Client: One arginine stands out in this site, on a loop of the Bacillus protein YojE that meets both chains of my antibody Fv.

The target sequence is: MADELELFQAYKTLWKNRTMEGEGREALHQAVDDELNDLGTHPRLRKTKHEKYYQSIRRIVNSQLESEMKLKLIECHTERLELLTNEESRE

The starting Fv is: VH: QVQLVQSGAEVKKPGASVKVSCKAFGYTFTYHAIHWVRQAPGQGLEWVGWIDTFNGGTNYAQKFQGRVTMTRDTSISTAYMELSRLRSDDTAVYYCARDYPSLLGMDIWGQGTMVTVSS VL: DIQMTQSPSSVSASVGDRVTIACRASESNTLGNNWYQQRPGKAPQLLIYADSTLQSGVPSRFSGSGSGTDFTLTINSLQPEDFATYYCQQGTIDSDTFGGGTKLEIK

Consultant: That is R44, in the loop running from H42 to R46. Numbering is sequential along each chain. Binder residues carry HC for the heavy chain or LC for the light chain, and unlabelled residues belong to YojE. All the structures and effects here come from computation, with none measured in the laboratory.

Client: LC D96 forms a salt bridge with R44. What happens with LC D96S?

Consultant: That mutation is expected to reduce affinity. No reliable bound structure emerges, so the new contacts are unknown. The likely cost is the negative charge, since a short, neutral serine cannot pair with arginine as aspartate does.

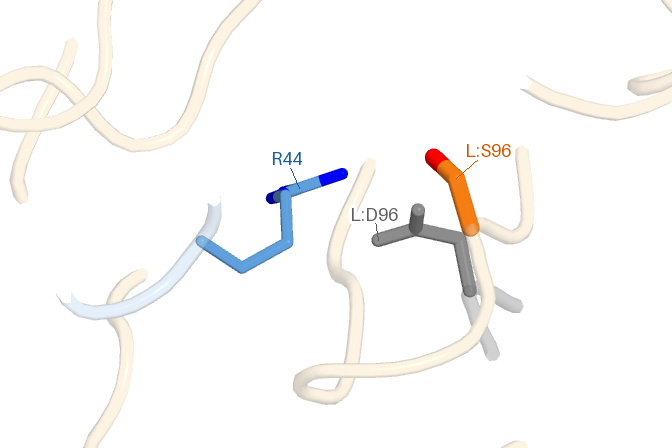
LC D96S beside R44, with the old side chain gray, the new one orange and the target's residue blue. Throughout, dashed lines are the polar contacts of just the one model drawn; the text follows the consensus of the predictions, so the two can differ.

Client: And LC I93L, where the isoleucine rests against H42, R44 and L45?

Consultant: Predicted affinity is about the same, so the start remains the running best. Leucine keeps those contacts and adds a backbone hydrogen bond to H42, without evident benefit. The two similarly sized hydrophobic residues seem to cover this patch equally well.

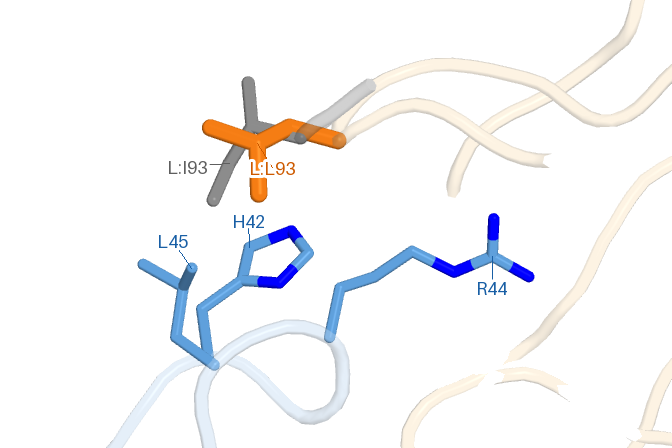
LC I93L with target H42, R44 and L45.

Client: HC R98 has no stable contact with the target. What does HC R98F do?

Consultant: It is expected to reduce affinity, and the complex cannot be modelled with confidence. The contacts don't explain this. The position lies at the base of CDR-H3, so an aromatic replacement might disturb how that loop sits.

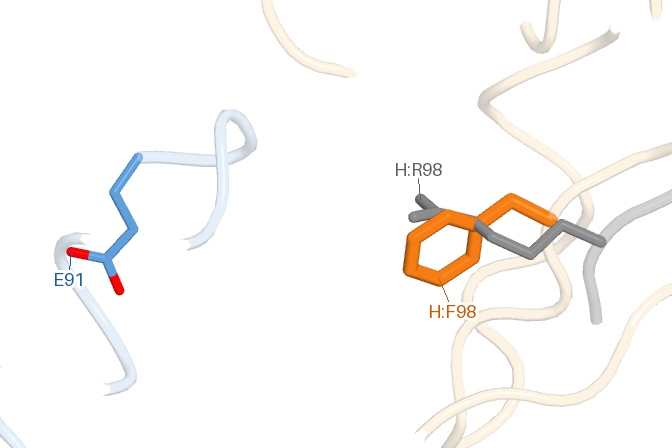
HC R98F with target E91.

Client: LC G91, in CDR-L3, only grazes R44. How does LC G91A fare?

Consultant: This one is expected to enhance affinity, and it becomes the running best. Alanine also just grazes R44, so no new contact there accounts for the gain. Its methyl group may fill a little space or steady a loop that glycine leaves flexible.

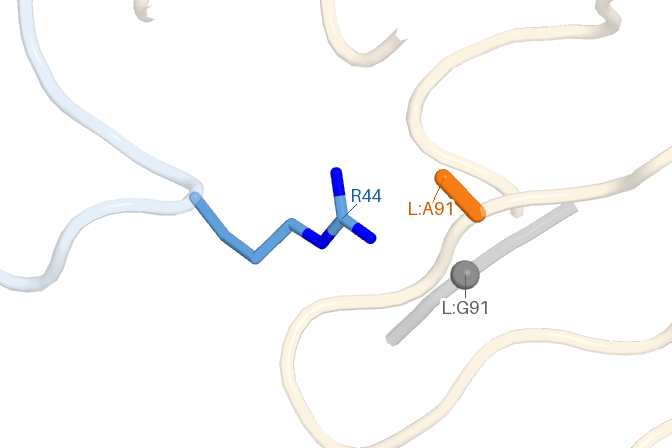
LC G91A with target R44.

Client: In that design, HC L104 in CDR-H3 lies against R44. What about HC L104S?

Consultant: Affinity is expected to hold level, and leucine stays. Serine still touches R44 and also hydrogen-bonds to it. The polar bond plausibly makes up for the smaller hydrophobic surface.

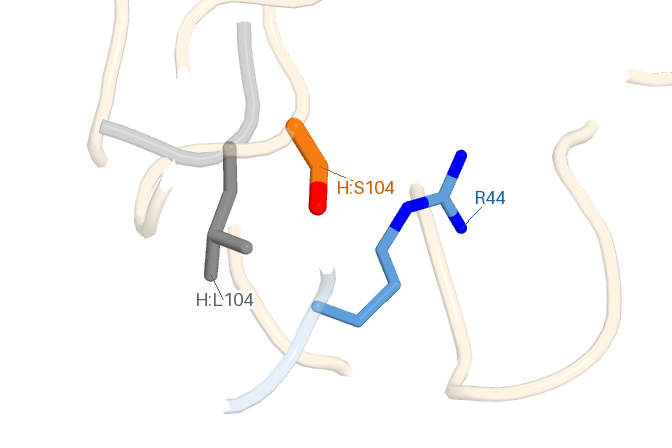
HC L104S with target R44.

Client: HC P101, in the same loop, brushes R46. Does HC P101L change anything?

Consultant: Little change in affinity is expected, so the mutation is not kept. Leucine finds no lasting contact with the target, which suggests that its extra bulk has nothing useful to rest on.

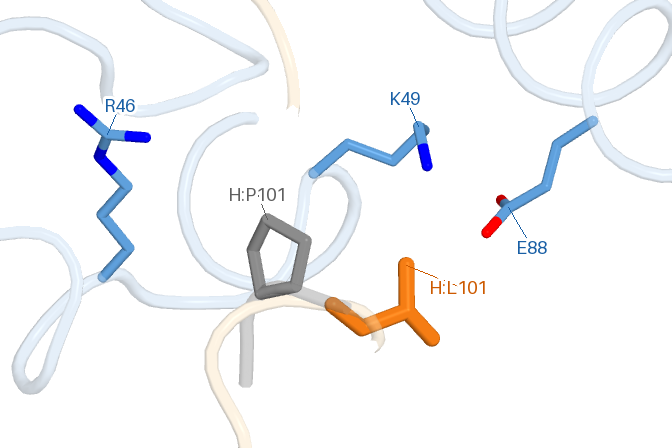
HC P101L with target R46, K49 and E88.

Client: HC D52 in CDR-H2 sits against P43 and makes a salt bridge with R46. What follows from HC D52P?

Consultant: It is expected to leave affinity much as it is, and aspartate stays. Proline keeps the P43 contact but gives up the salt bridge. Elsewhere, HC Y31 gains a hydrogen bond to N37, and LC I93 a backbone hydrogen bond to H42. These may compensate, or the bridge may contribute little.

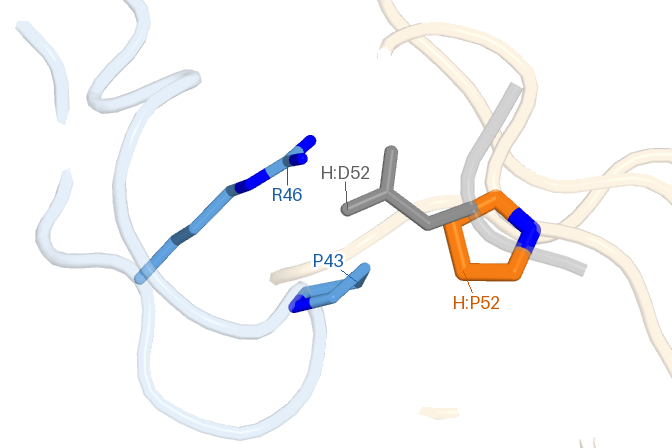
HC D52P with target P43 and R46.

Client: HC Y100 in CDR-H3 hydrogen-bonds to E88, on a target helix. What of HC Y100H?

Consultant: Histidine is expected to enhance affinity, and it joins LC G91A in the running best. It only skims E88, but HC Y31 gains a hydrogen bond to N37 and HC F54 now reaches D34. Perhaps the smaller ring lets the neighbouring loops settle closer to the target.

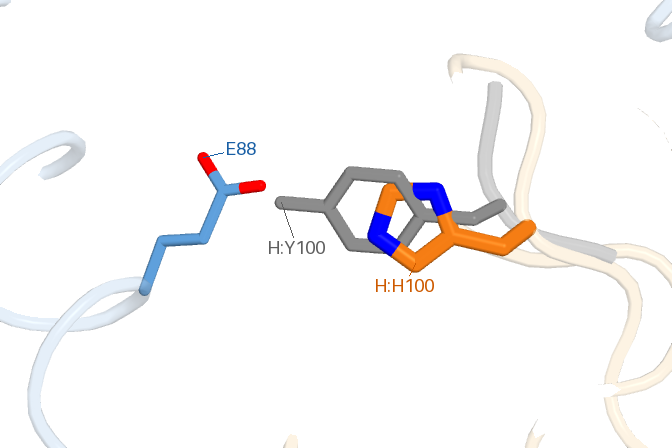
HC Y100H with target E88.

Client: LC I93 now contacts H42 and L45. How does LC I93L do on this background?

Consultant: No real shift in affinity is predicted, and the running best stands. Leucine holds on to L45 but not H42, so the exact packing at this position appears to have some latitude.

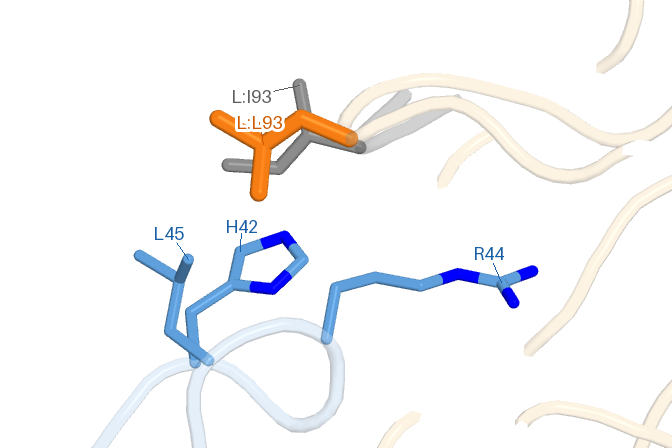
LC I93L with target H42, R44 and L45.

Client: LC A91 is in faint contact with R44. What is the outlook for LC A91E?

Consultant: It is expected to reduce affinity sharply, so alanine stays. There is no trustworthy pose to inspect. An acid near arginine sounds attractive, but glutamate is much larger than alanine, and it may crowd the site or bury its charge where it cannot pair well.

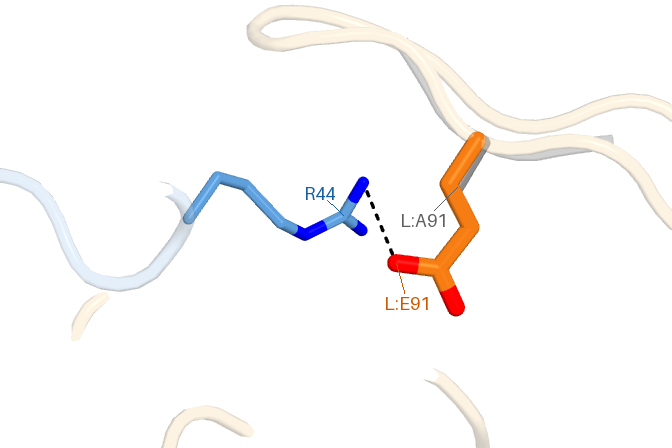
LC A91E with target R44.

Client: HC F54 in CDR-H2 leans on D34 and L39. And with HC F54Y?

Consultant: Expected affinity hardly moves, and phenylalanine is retained. Tyrosine keeps the L39 contact and loses the one with D34. An aromatic ring against that leucine is probably the useful feature, and either residue supplies it.

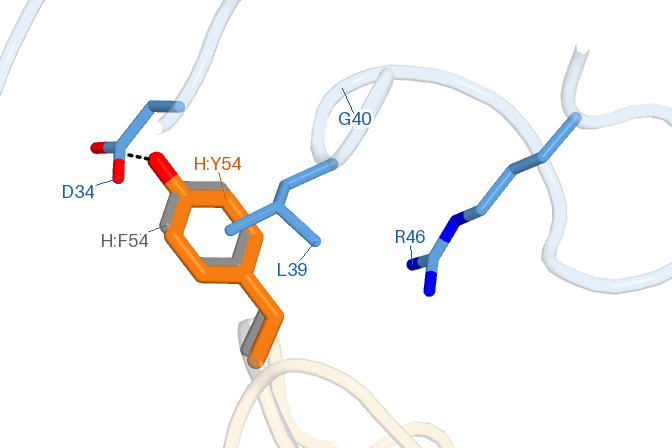
HC F54Y with target D34, L39, G40 and R46.

Client: HC Y31 in CDR-H1 hydrogen-bonds to N37 and lies across N37, L39 and L84. What does HC Y31N bring?

Consultant: Asparagine is expected to reduce affinity and is not carried forward. It makes only glancing contact with N37, L39 and R46, although HC H35 gains a hydrogen bond to R44. A small polar side chain likely covers this leucine-lined patch poorly.

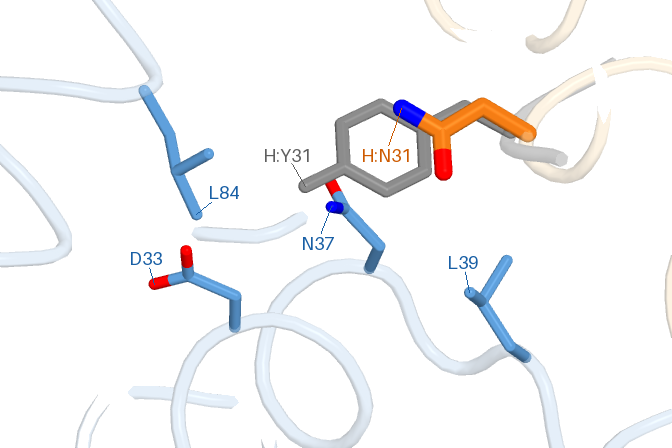
HC Y31N with target D33, N37, L39 and L84.

Client: And HC Y31V, replacing that same tyrosine on N37, L39 and L84?

Consultant: Here affinity is expected to be about unchanged, so tyrosine stays. Valine rests on N37 and makes a backbone hydrogen bond to R46, while HC H35 again bonds to R44. Since valine also lets go of both leucines, losing them cannot be the whole story for asparagine. Firm packing of some kind may be what counts.

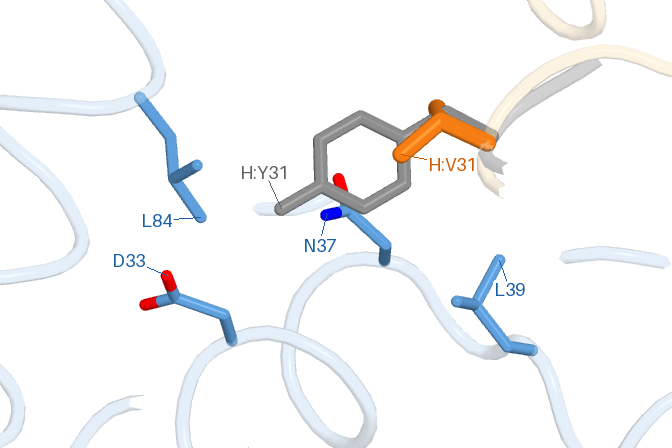
HC Y31V with target D33, N37, L39 and L84.

Client: HC L104 still lies against R44. How does HC L104K turn out?

Consultant: Lysine is expected to enhance affinity, giving a new running best. Despite their like charges it lies against R44, possibly through its hydrocarbon stem. HC H35 gains a hydrogen bond to R44, HC H100 gains one to E88, and HC P101 presses on R46. Meanwhile HC Y31 loses its bond to N37, and HC F54 leaves D34. The benefit may come from CDR-H3 reseating as a whole.

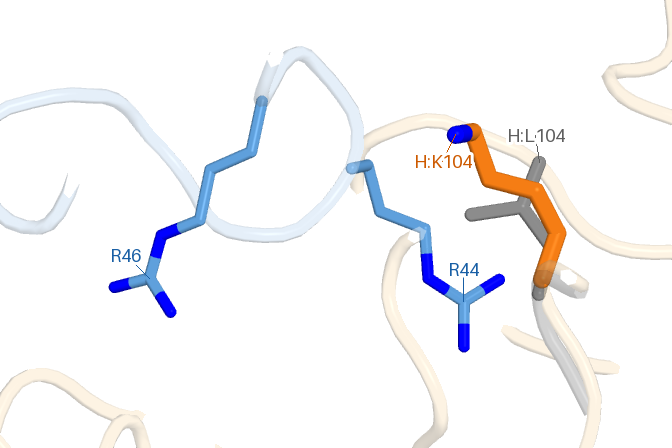
HC L104K with target R44 and R46.

Client: With HC P101 now pressed against R46, what comes of HC P101S?

Consultant: The swap is expected to reduce affinity, so proline stays. Serine has no stable target contact. HC L103 picks up R44, but the HC D99 salt bridge to R44 goes, as do the hydrogen bonds from HC H35 to R44 and HC H100 to E88. Proline may brace the loop. Leucine is tolerated in the earlier trial, so nonpolar bulk or the changed background could also matter.

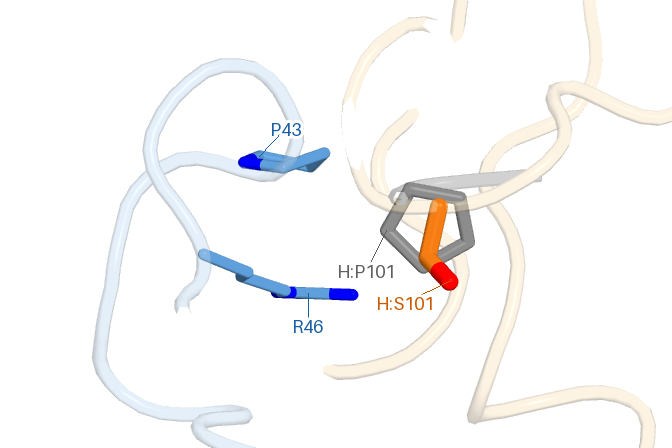
HC P101S with target P43 and R46.

Client: LC I93 still touches H42 and L45. What does LC I93L do alongside the lysine?

Consultant: Again, affinity is expected to stay about level, and isoleucine remains. Leucine touches both residues and adds a backbone hydrogen bond to H42. HC Y31 regains its bond to N37 while HC H100 loses its bond to E88, seemingly an even trade.

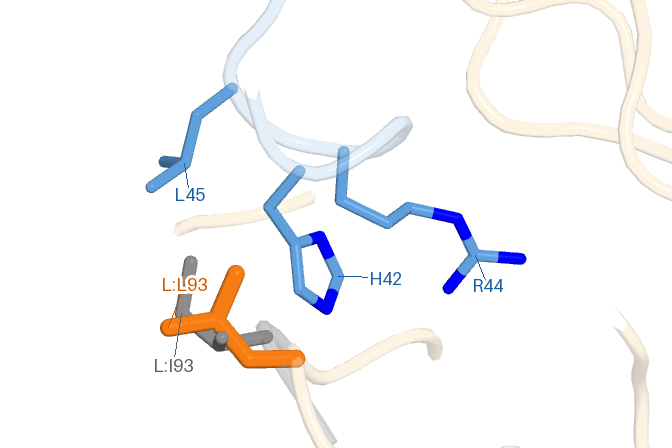
LC I93L with target H42, R44 and L45.

Client: HC D99 in CDR-H3 has that salt bridge with R44. What about HC D99N?

Consultant: Making it an amide is expected to reduce affinity, so aspartate stays. Asparagine scarcely reaches P43 and R44. HC H35 loses its bond to R44, HC K104 its packing there, and HC H100 its bond to E88. As the two side chains are nearly the same size, the charge is probably what holds this arrangement together.

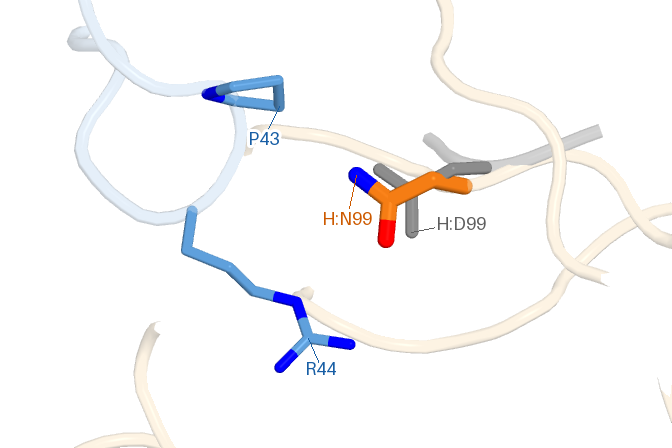
HC D99N with target P43 and R44.

Client: HC F54 now rests on L39 alone. How does HC F54Y compare here?

Consultant: It is expected to make little difference to affinity and is not adopted. Tyrosine keeps L39 and hydrogen-bonds to D34, and HC Y31 bonds to N37. However, HC H100 loses its bond to E88 and HC P101 its packing against R46, so gains and losses may cancel.

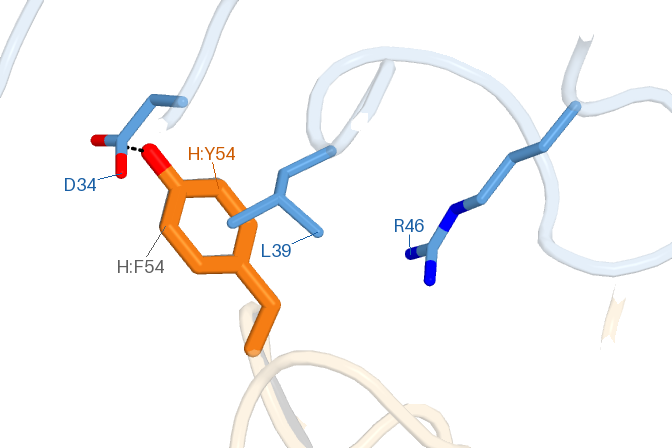
HC F54Y with target D34, L39 and R46.

Client: Which design comes out best overall?

Consultant: The one carrying LC G91A, HC Y100H and HC L104K. Together they are expected to enhance affinity greatly over the start, though the modelled interface is only moderately confident.

Its sequence is: VH: QVQLVQSGAEVKKPGASVKVSCKAFGYTFTYHAIHWVRQAPGQGLEWVGWIDTFNGGTNYAQKFQGRVTMTRDTSISTAYMELSRLRSDDTAVYYCARDHPSLKGMDIWGQGTMVTVSS VL: DIQMTQSPSSVSASVGDRVTIACRASESNTLGNNWYQQRPGKAPQLLIYADSTLQSGVPSRFSGSGSGTDFTLTINSLQPEDFATYYCQQATIDSDTFGGGTKLEIK

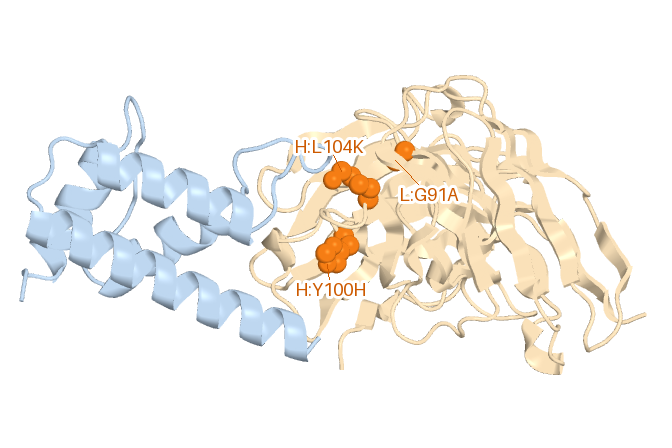
The whole final complex, with the target pale blue, the binder pale orange and the side chains that differ from the start as orange spheres.

Client: So what does YojE want from a binder?

Consultant: The predictions favor acidic partners for R44, at HC D99 and LC D96. Around them, HC H35 hydrogen-bonds to that arginine, and HC W50, HC K104 and LC L31 enclose it. They also favor alanine at LC 91, histidine at HC 100 facing E88, proline at HC 101 against R46, and arginine at HC 98, which pairs with E91 in the final model.

There is more freedom elsewhere: isoleucine or leucine at LC 93 against L45, either tested aromatic at HC 54 against L39, and tyrosine or valine at HC 31 against N37. The HC D52 salt bridge looks dispensable where it is tested.

The predictions argue against neutralizing either acid at R44, and against glutamate at LC 91, phenylalanine at HC 98, asparagine at HC 31 and serine at HC 101. An added hydrogen bond is no assurance of higher predicted affinity, so judge each mutation by what happens across the whole interface.